# A nanobody interface on ribonuclease VapC

An arginine in a loop of Hyphomicrobiales ribonuclease VapC, the target, met both the framework and CDR3 of the starting nanobody. All structures and effects on binding described here were computed, and none was checked by experiment.

Target sequence: MIAFFDTNILVYAQQEGEKAEISQDLIERGGRISAQVLNEMANVLGKKSGRNWDEIALALADIERALEPVSPLTAKTTVGALVLARDHGLAFYDALIVASAIEDGCDTLYSEDMQHGRRFGRLVIVNPFLPGTP

Starting nanobody: QVQLVESGGGLVQAGGSLRLSCTASGYISSSAALAWYRQAPGKERELVAAINSSRNTNYADSVKGRFTISRDNTKNTVSLQMDSLKPEDTAVYYCNAMWLDTGVLELRDFWGQGTQVTVSS

Predicted structure:
Amino acid sequence: MIAFFDTNILVYAQQEGEKAEISQDLIERGGRISAQVLNEMANVLGKKSGRNWDEIALALADIERALEPVSPLTAKTTVGALVLARDHGLAFYDALIVASAIEDGCDTLYSEDMQHGRRFGRLVIVNPFLPGTP
Amino acid sequence: QVQLVESGGGLVQAGGSLRLSCTASGYISSSAALAWYRQAPGKERELVAAINSSRNTNYADSVKGRFTISRDNTKNTVSLQMDSLKPEDTAVYYCNAMWLDTGVLELRDFWGQGTQVTVSS
Repeated sequence: MIAFFDTNILVYAQQEGEKAEISQDLIERGGRISAQVLNEMANVLGKKSGRNWDEIALALADIERALEPVSPLTAKTTVGALVLARDHGLAFYDALIVASAIEDGCDTLYSEDMQHGRRFGRLVIVNPFLPGTP
Repeated sequence: QVQLVESGGGLVQAGGSLRLSCTASGYISSSAALAWYRQAPGKERELVAAINSSRNTNYADSVKGRFTISRDNTKNTVSLQMDSLKPEDTAVYYCNAMWLDTGVLELRDFWGQGTQVTVSS
């Protein structure tokens, strides 16, 4: 298994509780993220946690060290995301995350917000918070 | 159409080594993710190793430290060096190439026919 993480996995890992423990265990097993995930994390930490820019920068630096290398976004990623949005009905920023997972050769994308069990070629969406999922 | 052709499989004693190779006939995007999968009898196909266009590599935990994936974009080749082989590595090994093709606006996902690797004790 070569995993890619949606933003909410990282958000939950910063919290406490059952979803936080599941998310922290997944991240400890390793996986990939993209710069889009970092962008969404910065927005969430600013808006929901009330952190200032210095605190956000420290949090993102820790995430980057834990999950290096972080995949860049390129114009090719954007055009690839348009294919996914067109053909699979994904919201565009979800399509960017899926496109990055494909570019990295992942077989699993952990996400709560995308439909569990959806496939994009060999890539599968897995909601790790559903009963009976690893 | 693109064809992926694996070679280098065979029978080997435990502790031995094999090198798998996969060559594409036809166009593969330079942005493609290249991967090796395997399927043991009675098991689901599993990802073994992947390498992206920047040559970042990822490995399944069961093979980490023993297997090495590499790519040669000028020859359209992906290879898997398998060292310290164990009986549990016995499987059919498949080459895969996947990319979002921005020229034809399609998700492309191609598989080889597979090559048998058998590791005896």

Numbering is sequential along each chain, so that arginine is R122. Each variant was built from and compared with the parent sequence, the best nanobody up to that point.

## The charged rim and hydrophobic center

S31D+N56E+L100I changed nanobody residues that rested on target K76 (S31), P69 (N56) and a pocket formed by G80, V83, L84, A99 and I102 (L100). I'd call it a predicted winner for binding, and it became the parent sequence. D31 and E56 formed salt bridges with target K76 and R32, while I100 kept the pocket contacts. Charge pairing may have outweighed E56's proximity to target D104 and the loss of nanobody N52's hydrogen bond to that residue.

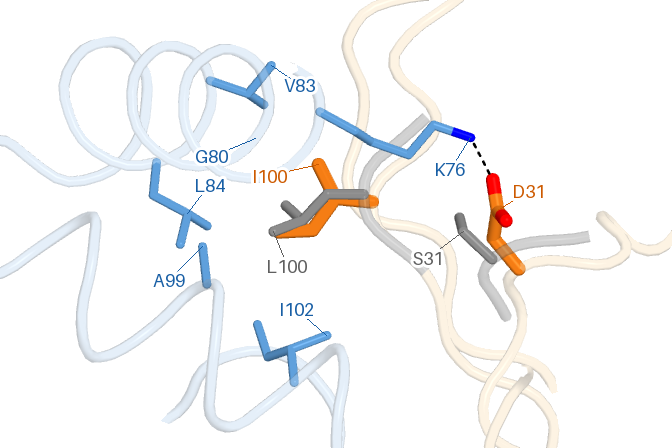
L100I and S31D near target K76, V83, L84 and I102, with old side chains gray, new ones orange and target residues blue. Dashes in these pictures mark polar contacts in a single prediction; the text goes by what most predictions agree on, which may be fewer bonds.

A50Y+N52M+N96R replaced a grazing contact with target I2 and G105 (A50), packing on D104 (N52) and a hydrogen bond to R122 (N96). Predicted engagement of the target waned sharply. No reliable pose emerged, though an arginine facing target R122 could plausibly have been repelled.

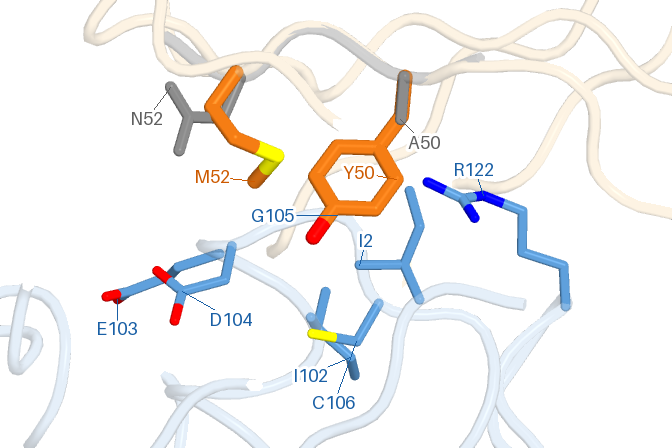
N52M and A50Y, overlaid on the parent's pose, near target I2, D104 and G105.

D31V+D109E altered the salt bridge partner of target K76 and an acid that touched target G121 and hydrogen-bonded to the R122 backbone. Predicted binding held steady, and the parent sequence stayed. V31 made no lasting contact, whereas E109 kept the aspartate's contacts. A loss at one position may have masked a gain at the other.

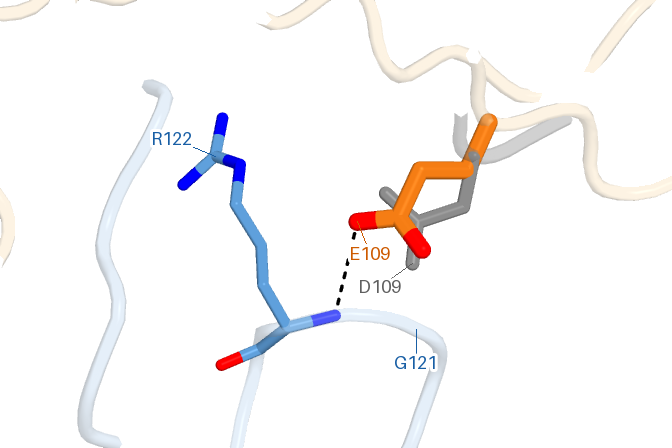
D109E beside target G121 and R122.

## CDR3 along the target helices

L105I changed a leucine that packed against target V83 and made a backbone hydrogen bond to R86. I'd call it a heavy loser for predicted binding. The isoleucine kept both interactions and added packing on R86, so the contacts did not explain the drop. Branching next to the backbone may have strained the loop.

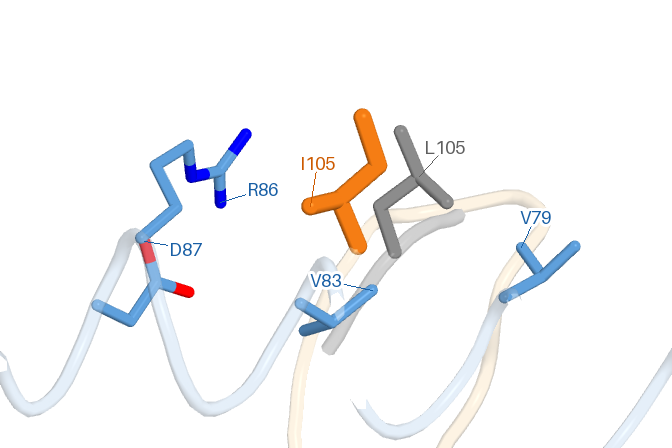
L105I near target V79, V83, R86 and D87.

I100M replaced the residue in the target pocket around L84 and A99. Modeled engagement waned. Methionine lost touch with target A99, suggesting that a flexible, unbranched chain filled the pocket less snugly.

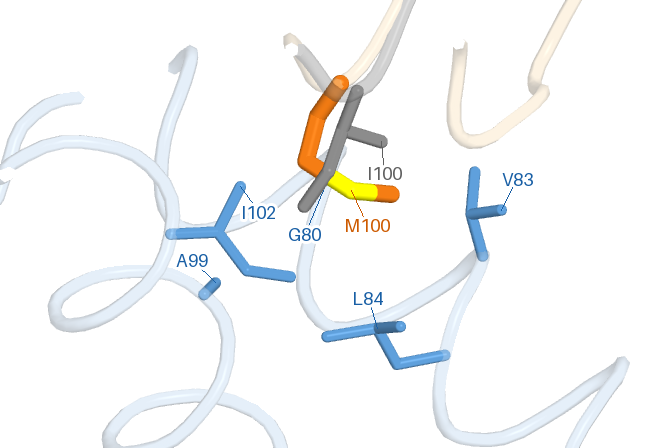
I100M among target G80, V83, L84, A99 and I102.

M98V+I100Y+L105G changed the residues lying on target I102, G121 and R122 (M98), in the pocket (I100) and against V83 (L105). With these mutations, predicted binding weakened greatly. The complex could not be modeled with confidence. Tyrosine may have crowded the pocket while the smaller replacements gave up hydrophobic surface.

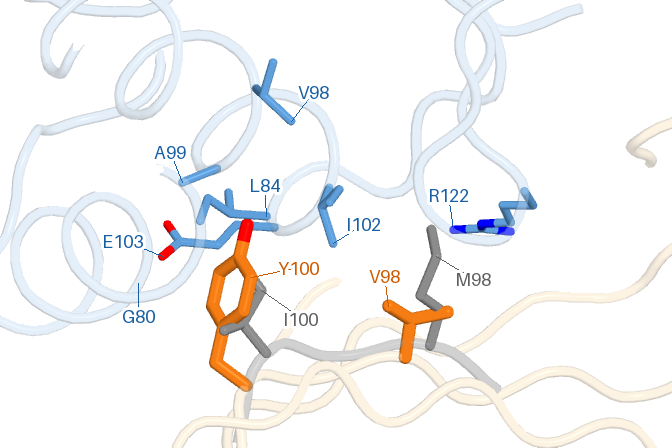
I100Y and M98V near target L84, A99, I102 and R122.

L105Q put a polar side chain in place of the leucine on target V83. I'd call it neutral for predicted binding, and it was not kept. Glutamine preserved the packing and the backbone hydrogen bond, and added another hydrogen bond to target R86. Like leucine, it is unbranched next to the backbone, so shape seemed to matter more than hydrophobicity.

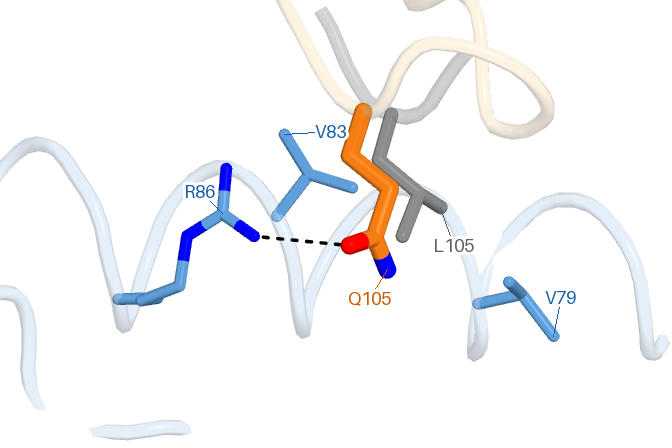
L105Q beside target V79, V83 and R86.

## The R122 loop and neighboring contacts

A35W+L105V+D109H changed an alanine that skimmed target R122, the leucine on V83 and the acid bonded to the R122 backbone. Predicted engagement fell steeply. W35 reached target G105 and V105 kept the leucine's contacts, but both H109 and nanobody N96 lacked the earlier hydrogen bonds to R122. Those losses and valine's branching could each have contributed.

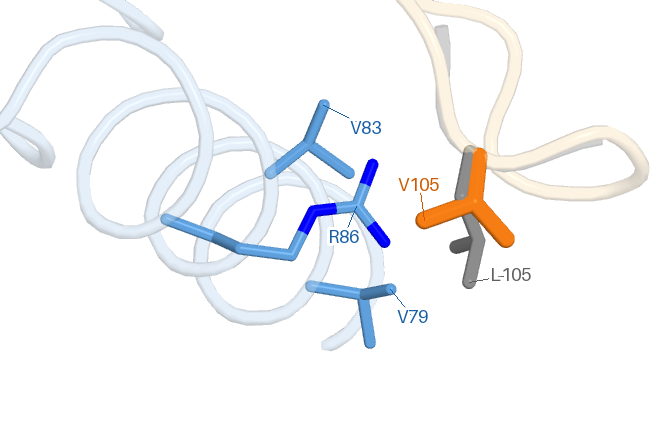
L105V near target V79, V83 and R86.

D31H+L107I+D109N altered the residues meeting target K76 (D31), I102 and F120 (L107), and G121 and R122 (D109). With this set, predicted binding weakened severely. The nanobody found no dependable placement, perhaps because acids were removed near both basic target residues.

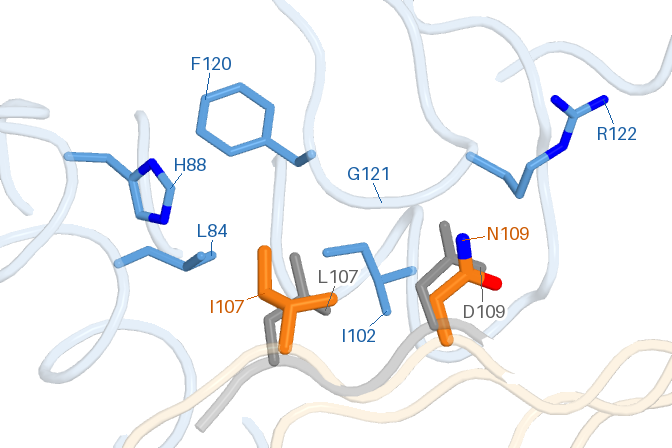
L107I and D109N near target I102, F120, G121 and R122.

N58H+N96S+I100Y changed contacts with target I2 (N58), R122 (N96) and the pocket (I100). I'd call it a major loser for predicted binding. The pose was again uncertain, as with the earlier Y100 variant. This fitted a pocket too tight for an aromatic ring, although tyrosine was never tried alone.

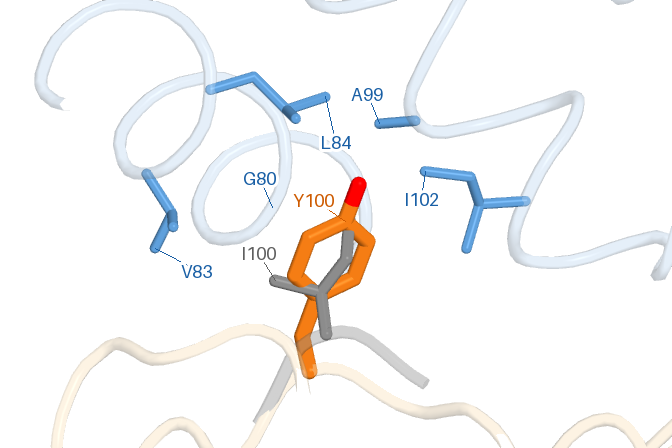
I100Y among target G80, V83, L84, A99 and I102.

## CDR2 and the rest of the binding face

A50L+N58Y enlarged an alanine that just brushed target I2 and G105 and an asparagine resting on I2. Predicted engagement intensified, and both mutations entered the parent sequence. L50 packed against target I2 and G105, while Y58 stayed on I2 and hydrogen-bonded to R32. Fuller coverage of this patch probably outweighed lost packing by nanobody L47 on target D107 and by N52 on target D104.

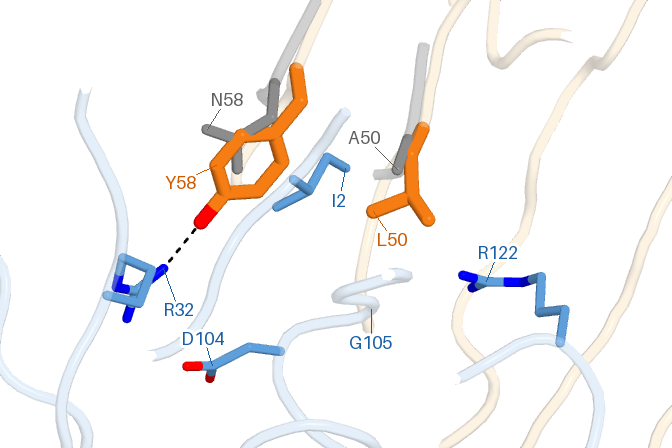
A50L and N58Y near target I2, R32 and G105.

L50D+I100N+D109K replaced the leucine on target I2, the pocket isoleucine and the acid beside target R122. With these mutations, predicted binding weakened drastically. No credible pose remained. Polar groups on hydrophobic surfaces and a lysine near an arginine were all plausible causes.

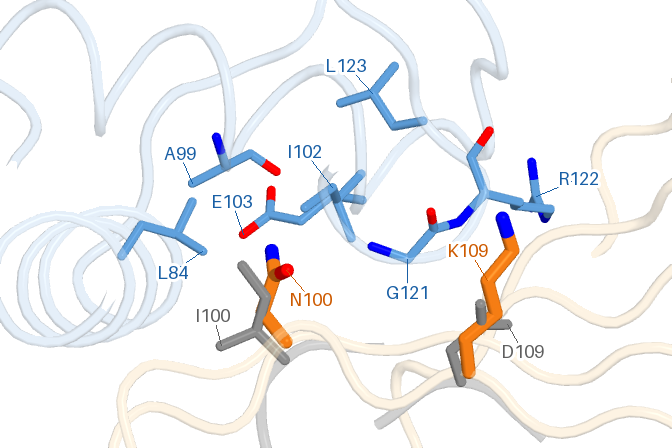
I100N and D109K, overlaid on the parent's pose, near target L84, A99, I102 and R122.

A33L+N52R+L105I changed an alanine loosely neighboring target I102, G105 and R122, an asparagine hydrogen-bonded to the target D104 backbone, and the leucine on target V83. I'd call it a big loser for predicted binding. The model gave no trustworthy complex. L105I had been costly alone, so the other mutations could not be judged.

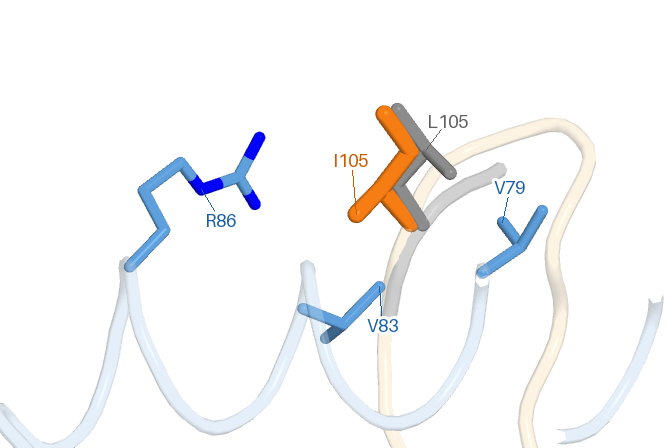
L105I beside target V79, V83 and R86.

D31I+E56K+T102V replaced the salt bridge partners of target K76 and R32, along with a threonine on target V79. Modeled engagement waned substantially. V102 packed on target K76 and V79, but I31 and K56 made only glancing contacts. Nanobody Y58 gained a hydrogen bond to target E68, while Y37 and D109 lost theirs to R122. Breaking the charge pairs may have shifted the whole nanobody.

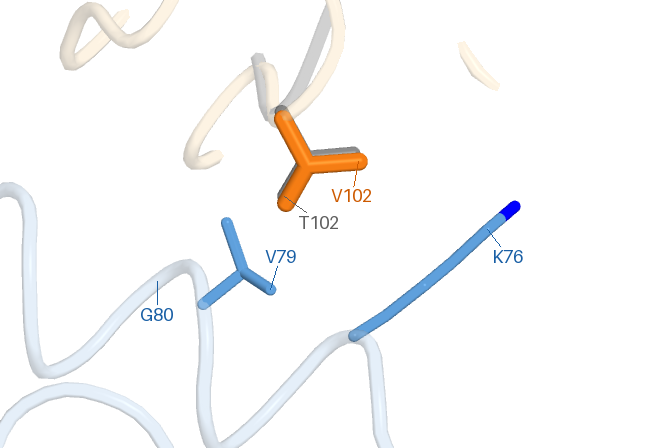
T102V near target K76, V79 and G80.

E56D+M98N+L105P changed the acid paired with target R32, the methionine across target I102, G121 and R122, and the leucine on target V83. With this combination, predicted binding weakened greatly. D56 kept the salt bridge and P105 kept the leucine's contacts, but N98 scarcely reached the target. Nanobody D109 and W111 also lost interactions with target R122, suggesting that CDR3 had loosened.

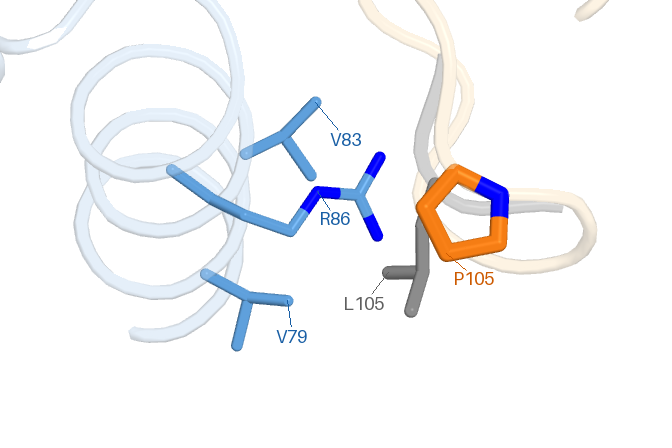
L105P near target V79, V83 and R86.

## CDR3 against target F120 to R122

D109E, by itself, lengthened the acid that touched target G121 and hydrogen-bonded to the R122 backbone. I'd call it a predicted winner for binding, and it joined the parent sequence. Its contacts were unchanged, although nanobody N52 regained packing on target D104. The extra reach may have eased the fit. D31V could have hidden this benefit earlier, but the parent sequence had also changed since then.

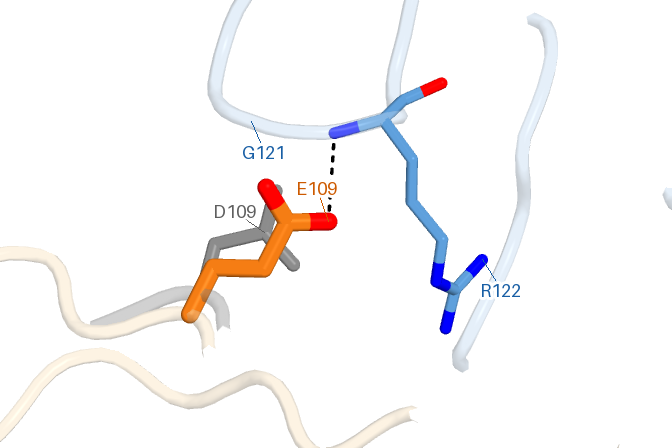
D109E next to target G121 and R122.

E109H replaced that glutamate on target G121 and the R122 backbone. Predicted engagement waned. Histidine packed against both residues without the hydrogen bond, and nanobody W111 lost contact with target R122. Packing apparently could not substitute for a carboxylate accepting a backbone hydrogen bond.

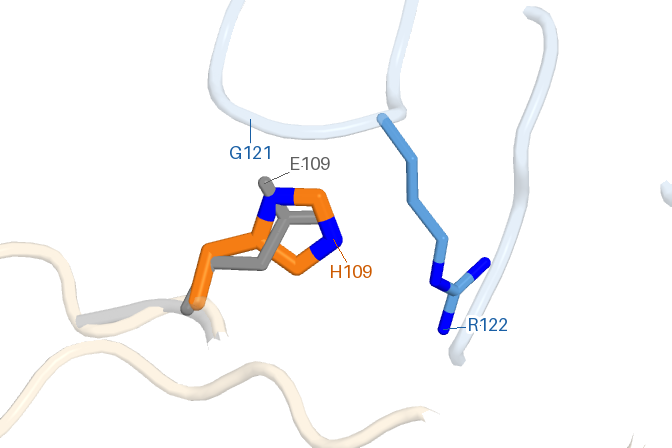
E109H beside target G121 and R122.

L107Y enlarged the leucine lying on target I102 and F120. With this mutation, predicted binding weakened. Tyrosine added contact with target G121 and a hydrogen bond to the F120 backbone, but nanobody M98 traded target G121 for G105, and N52 lost its packing on target D104. The ring may have gained its contacts by displacing neighbors.

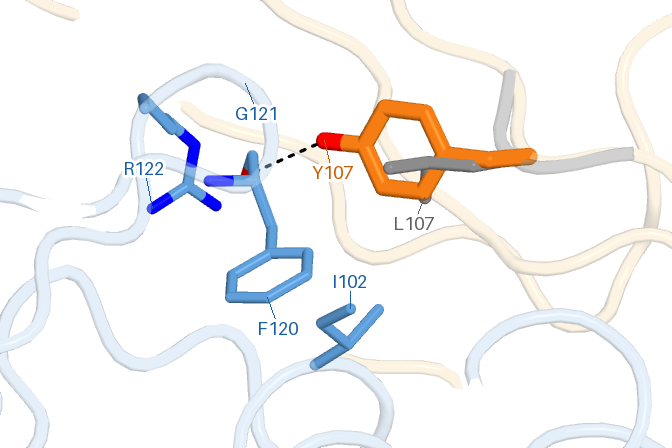
L107Y near target I102, F120, G121 and R122.

## What the target favored

The best design carried S31D+A50L+N56E+N58Y+L100I+D109E. It was predicted to bind far better than the starting nanobody, with a confidently modeled interface.

Final nanobody: QVQLVESGGGLVQAGGSLRLSCTASGYISSDAALAWYRQAPGKERELVALINSSRETYYADSVKGRFTISRDNTKNTVSLQMDSLKPEDTAVYYCNAMWIDTGVLELREFWGQGTQVTVSS

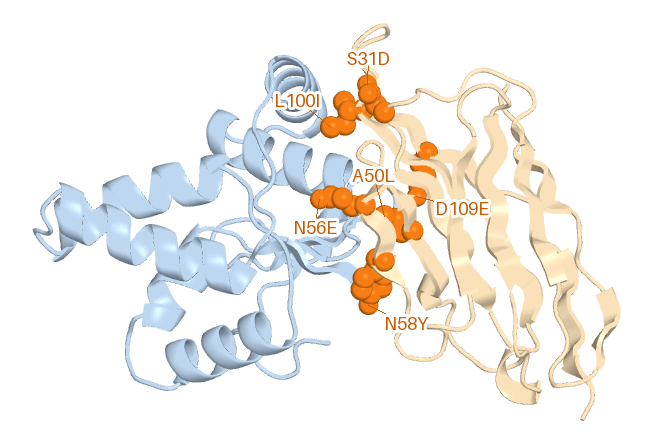
The final complex, with the target pale blue, the nanobody pale orange and side chains that differ from the start as orange spheres.

The predictions favored a hydrophobic center: nanobody I100 in the pocket around target L84 and A99, with M98 and L107 covering target I102. Position 105, on target V83, accepted leucine or glutamine. Target R122 was held by hydrogen bonds from nanobody Y37, N96 and E109 and by packing from W111, with glutamate the preferred residue at 109.

At the rim, the models favored acids at nanobody 31 and 56, facing target K76 and R32, and the larger hydrophobic side chains of L50 and Y58 over target I2. These gains came in groups, so individual contributions remained unresolved.

Single mutations argued against isoleucine at 105, methionine at 100, tyrosine at 107 and histidine at 109, even where they added contacts. Less directly, the predictions disfavored aromatic or polar residues in the pocket and positive charges facing target R32 or R122.